Tuning a minibinder against the thioesterase THEM4

The starting design is a 73-residue helical minibinder that lies across a helix of its target, the acyl-coenzyme A thioesterase THEM4 from Nocardioidaceae.

Target sequence: MHRFDPRQEGAPGITHGGLVAAAFDDLFGFLLYRVGELAVTRSLTVEYLRPVLLRTDYEFSAHVRDRSGRRLHVEAAALDADDSPVATAHATFVVVDVEHFEQGNPVGRS

Starting binder: MNNERVTMESLRREFVQEVLKVAKDKGLSKSDEKMILDFIFFYLDNNPFFSFFDLLFKLQRLIKELLERQKNQ

A model of the two together, with the target as the first chain:
Amino acid sequence: MHRFDPRQEGAPGITHGGLVAAAFDDLFGFLLYRVGELAVTRSLTVEYLRPVLLRTDYEFSAHVRDRSGRRLHVEAAALDADDSPVATAHATFVVVDVEHFEQGNPVGRS
Amino acid sequence: MNNERVTMESLRREFVQEVLKVAKDKGLSKSDEKMILDFIFFYLDNNPFFSFFDLLFKLQRLIKELLERQKNQ
């Protein structure tokens, strides 16, 4: 479960949309680490279906939809307690070589 | 590659396990592994504005420092 902090407020009682998008982007970061790829965000699209409330538990989950060359297409959703989507996301990531992150990856898997 | 839908909690658990495996494979002690584990949970619990790549960068620095201390023994 994931819960947004009152410091992430946009409209009264509602999470700032940009921070919901950041939560999806970070979720995709963990997903791509799982599949062993270093990649950067090319595009991120978020659908805000209902208000994402502060101090409320949501289940965030994601999967890789497909891969086309160096592009990874991923999808995610945030579900409320009734398993109904409050927001969804899809993104394209571009796989990069380890050399682009020579200073950075402490936990390479290959 | 598995296209199965995975929760954030499962992905975070898997991430922690893989980071600790890398640390062990590099020869770090159990005490160092605990330090790394404590850092990850502190970072995630206390940073509502975190970036995944910022977390990776900080972990790289921590592991590098721990390995350097081990060399100096």

The binder's N-terminal loop runs beside a target strand, making backbone hydrogen bonds from V6 and M8 to target A62 and F60. L11 and F15, in the binder's first helix, rest on the target helix around F30, Y33 and R34. Binder F52, in the third helix, meets the same surface, while L56 and Q60 reach the target's C-terminal loop. Every structure and outcome here comes from prediction, and no binding was measured.

The first variant combines V6N, M8V and E9T, and predicted binding is reduced. The backbone hydrogen bonds survive, and N6 adds a bond to target R34. However, the shorter V8 no longer reaches target H2, and binder L11 slips off target F30. That looser packing may outweigh the new bond.

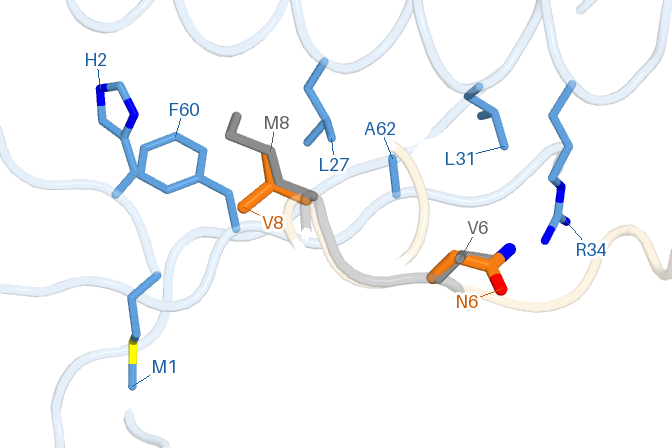
M8V and V6N near target H2, R34, F60 and A62, with old side chains gray, new ones orange and target residues blue. These views use one predicted model apiece and draw its polar contacts as dashes; a bond that most other predictions lack is treated as absent in the text.

With N3D and L11F, predicted affinity is much lower, and the binder cannot be placed reliably. N3 only grazed the target, whereas L11 sat among target F30, L31 and R34. A rigid aromatic ring may not fit there, although the added charge at position 3 could contribute.

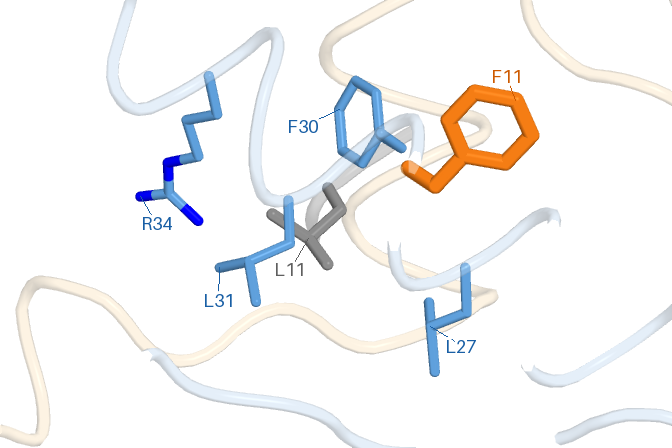
L11F with target L27, F30, L31 and R34.

Pairing R12F with F49Q makes the modelled interface deteriorate. F12 meets target F30 just as arginine did, so the ring finds no new partner. In the loop before the binder's third helix, Q49 keeps target L19 but loses Q8, suggesting that the broad phenylalanine covered this patch better.

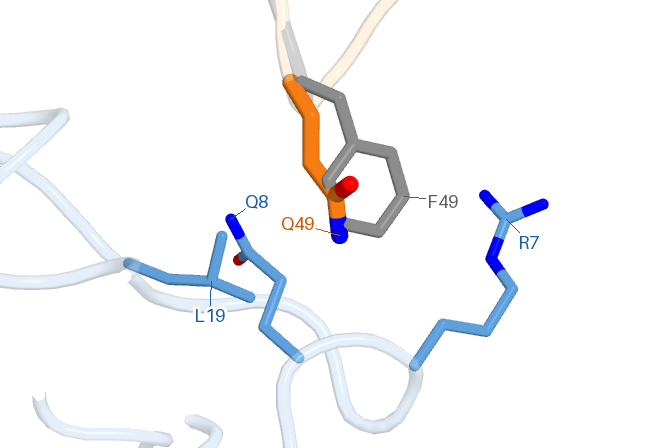
F49Q with target R7, Q8 and L19.

Next come N2E, N47L and F53M, and predicted binding is improved. N2 was scarcely engaged, but E2 forms a salt bridge with target R67, lies against V35 and V64, and extends the backbone pairing to V64. L47 brings a nonpolar side chain to target F30, and M53 settles against target F101. Any of these could help, and all three enter the current lead.

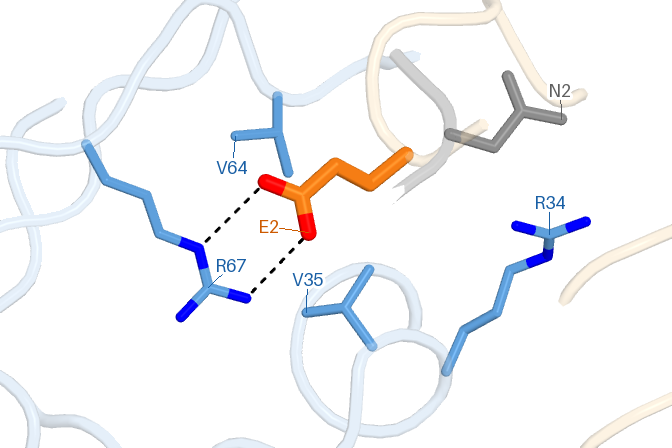
N2E with target R34, V35, V64 and R67.

L11M with F15L gives a large drop in predicted affinity. M11 keeps target F30 but loses L31 and R34, and L15 has no lasting contact where phenylalanine touched target F30 and Y33. The binder shifts, and its E2 parts from target V64 and R67. Both replacements are hydrophobic, so shape appears to matter here.

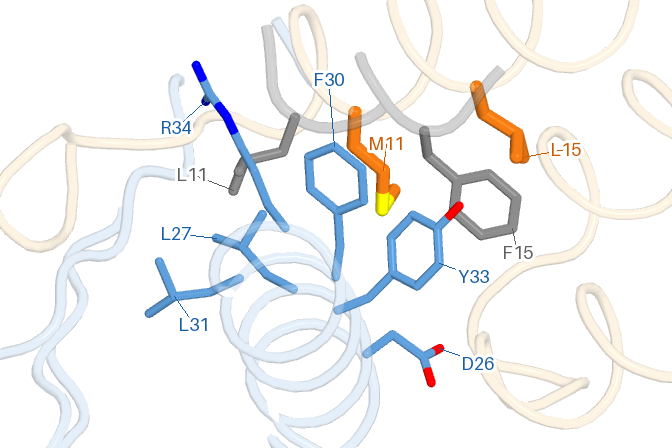
L11M and F15L with target F30, L31, Y33 and R34.

The modelled interface improves with R12Q and L56Y. Q12 preserves the contact with target F30 while shedding a positive charge. Y56 keeps target Y33 and also reaches L38, plausibly because its ring spans more surface than leucine can. Binder L55 gains target F30 as well. Both changes are kept.

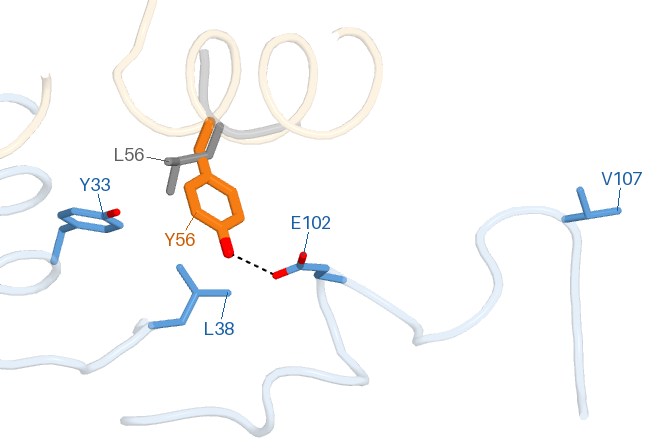
L56Y with target Y33, L38, E102 and V107.

F57W and Q60H leave predicted binding essentially unchanged. The larger W57 adds target L38 and E102 to the existing contact with F101, while H60 only brushes target E102. The extra contact brings no evident benefit, and the current lead stays.

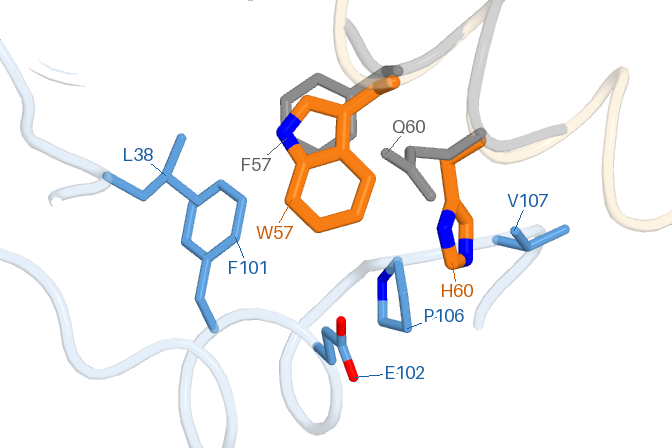
F57W and Q60H with target L38, F101 and E102.

A variant carrying F49Y, F50I and Q60N also has about the same predicted affinity. Y49 touches target R7 and Q8, as F49 does in the current lead, and position 50 remains marginal. Where Q60 had no stable partner, N60 lies along target N105, P106 and V107 and hydrogen bonds to the V107 backbone. The contacts do not explain why this yields no gain, and none of the changes is retained.

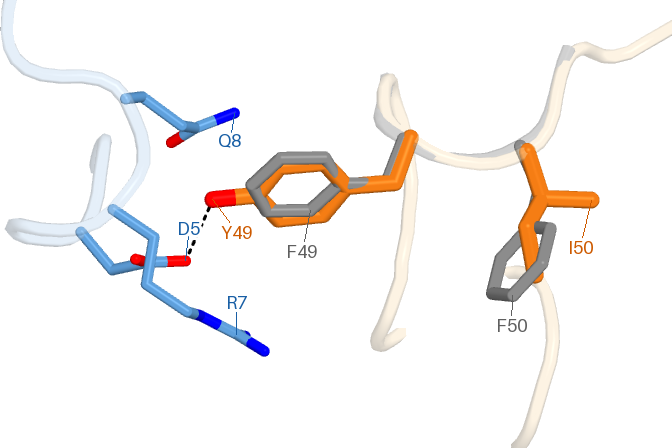
F49Y and F50I with target D5, R7 and Q8.

With L44I and F52Y, predicted affinity is higher. I44 draws back from target F30. Y52 keeps its backbone hydrogen bond to target D26 and its contacts with G29 and F30, but now leans against D26 instead of Y33, while binder E18 gains contact with target Y33. A ring with a polar tip may suit the acidic neighbour, though the two changes cannot be separated. This variant becomes the current lead.

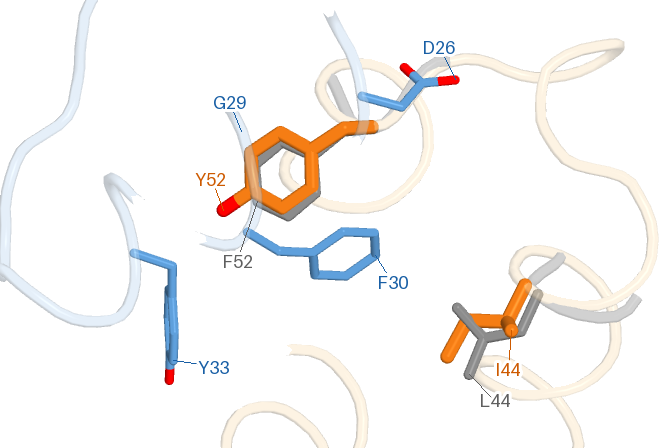
F52Y and L44I with target D26, G29, F30 and Y33.

Predicted binding is sharply reduced by E2D, F15I and M53K, with no dependable placement of the binder. Aspartate may be too short to reach target R67, isoleucine removes the ring from target F30 and Y33, and lysine puts a charge where methionine met target F101. Each is a plausible cause.

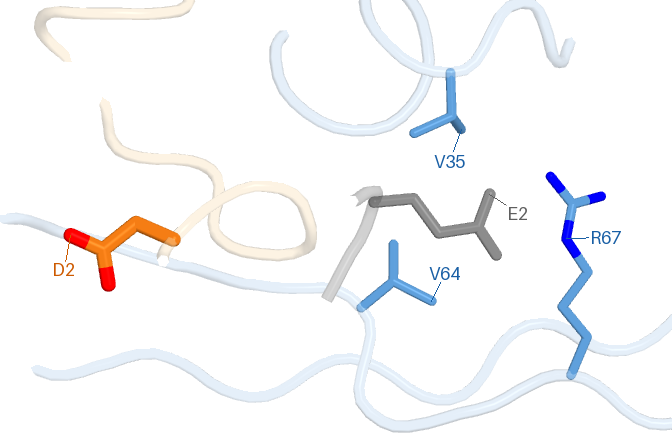
E2D, overlaid on the earlier design's pose, with target V35, V64 and R67.

R5I, E18M and Q60N together improve the modelled interface. I5 gives up arginine's hydrogen bonds to target S61 and H63 but still rests on H63. M18 lies against target Y33 and now R109, whose long side chain offers some nonpolar surface. N60 hydrogen bonds to target N105 and the V107 backbone. Nearby, binder Y56 bonds to target N105 and binder K64 forms a salt bridge with target E102. All three changes carry forward, but since Q60N appeared earlier without a net gain, its value may depend on its companions.

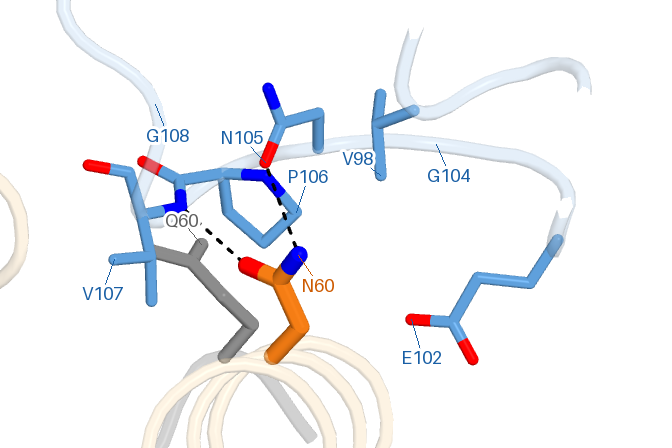
Q60N with target E102, N105, P106 and V107.

Combining I40L, D45K and Y52F makes predicted affinity far lower. Positions 40 and 45 have no persistent target contact before or after, and F52 swings from the side of target D26 back to Y33. Binder E2 loses its backbone bond to target V64, and binder E4 and V6 leave target R34. The local contacts hardly explain so large a loss, and the charge reversal at position 45 may act indirectly.

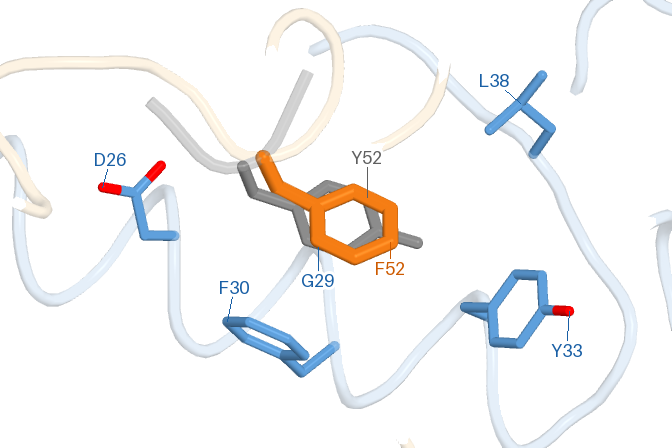
Y52F with target D26, G29, F30 and Y33.

L11Y, F15V and V22I greatly reduce predicted binding, and the binder's position becomes uncertain. V22 was peripheral, only skimming target P106. The likelier causes lie over target F30, where position 11 again receives a bulky ring and position 15 loses one.

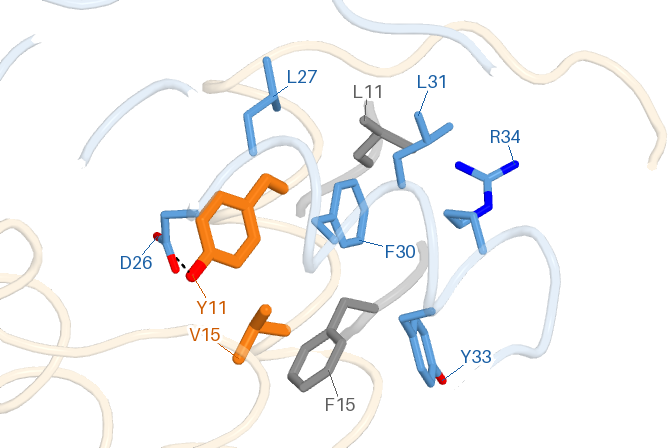
L11Y and F15V with target F30, L31, Y33 and R34.

The modelled interface deteriorates with L11A, Y52F and Y56L. A11 touches target F30 but falls short of L31 and R34, and F52 again trades side contact with target D26 for Y33. L56 keeps target Y33 and finds F101, but loses L38, V107 and the hydrogen bond to N105, which a leucine side chain cannot make.

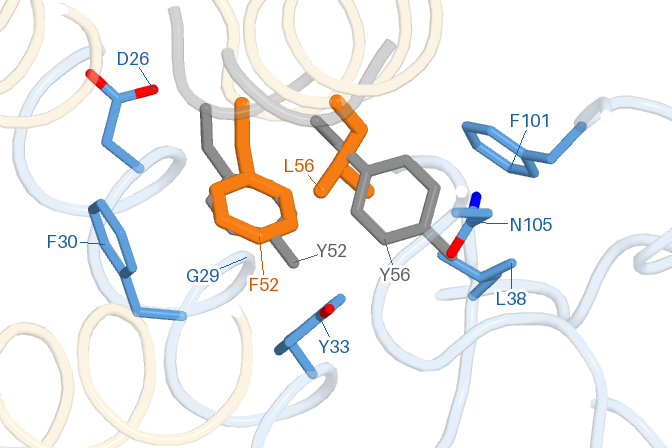
Y52F and Y56L with target D26, Y33, L38, F101 and N105.

When L11A is paired with F57M, predicted affinity is much lower and no trustworthy complex emerges. F57 had rested against target V98, F101 and E102. Since the previous variant stayed docked with alanine at position 11, losing this ring may compound the weaker packing on the target helix.

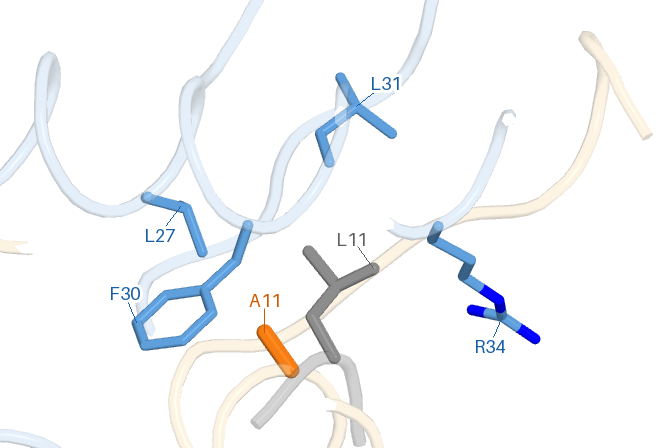
L11A with target L27, F30, L31 and R34.

E14S and V22I leave predicted binding about where it was. S14 replaces a salt bridge to target R34 with a hydrogen bond, and binder S10 adds another, although binder E4 and V6 lose R34. I22 reaches target V107. The E14 salt bridge therefore seems replaceable, and V22I looks an unlikely cause of the earlier collapse. The current lead is retained.

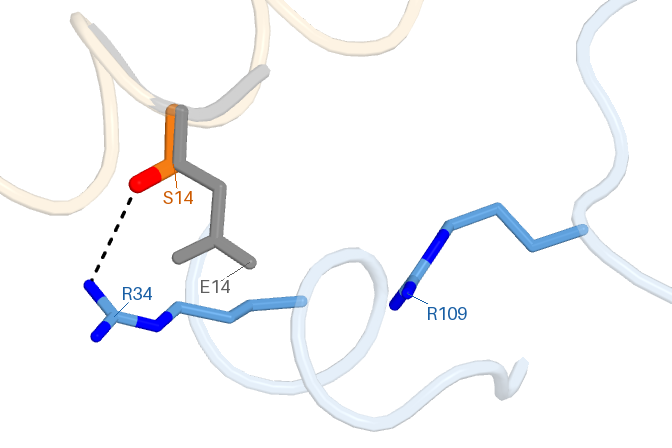
E14S with target R34 and R109.

With V22L, I44V and F49L, the modelled interface deteriorates markedly. L22 gains contact with target P106 and V107, but V44 loses its faint touch on target F30, and L49 lets go of target R7 and Q8. Binder Y56 also leaves target Y33. As with F49Q, removing the ring at position 49 is a reasonable suspect.

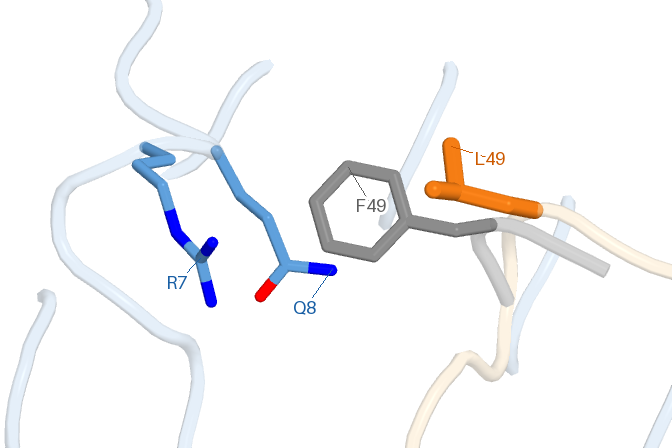
F49L with target R7 and Q8.

The best design overall carries N2E, R5I, R12Q, E18M, L44I, N47L, F52Y, F53M, L56Y and Q60N. Its interface is modelled with confidence, and its predicted binding is greatly improved over the start.

Final binder: MENEIVTMESLQREFVQMVLKVAKDKGLSKSDEKMILDFIFFYIDNLPFFSYMDLYFKLNRLIKELLERQKNQ

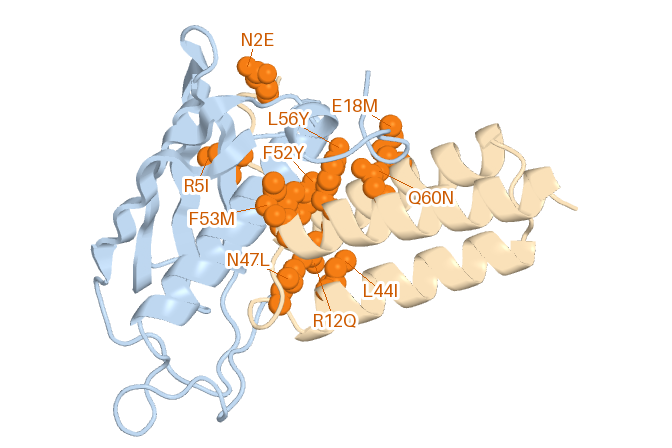
The final complex, with the target pale blue, the binder pale orange and side chains that differ from the start as orange spheres.

The predictions favor a binder that covers the target helix around F30 and Y33 with well-fitted nonpolar side chains: leucine at binder position 11, phenylalanine at 15 and tyrosine at 52, supported by M18 and L47. On one flank, they favor backbone pairing from binder positions 2, 6 and 8 to the target strand, with glutamate at 2 reaching target R67. On the other, they favor tyrosine at 56, an aromatic at 57 beside target F101, and asparagine at 60 hydrogen bonding to the target's C-terminal loop. An aromatic at 49 appears to suit target R7 and Q8.

The changes to avoid are replacing L11 with something larger, smaller or more flexible, removing the ring at 15 or 49, and dropping the tyrosine hydroxyl at 52. Every variant that did so had lower predicted affinity. Because changes always came in groups, these preferences are inferences, best supported at positions 11 and 15, where several different replacements point the same way.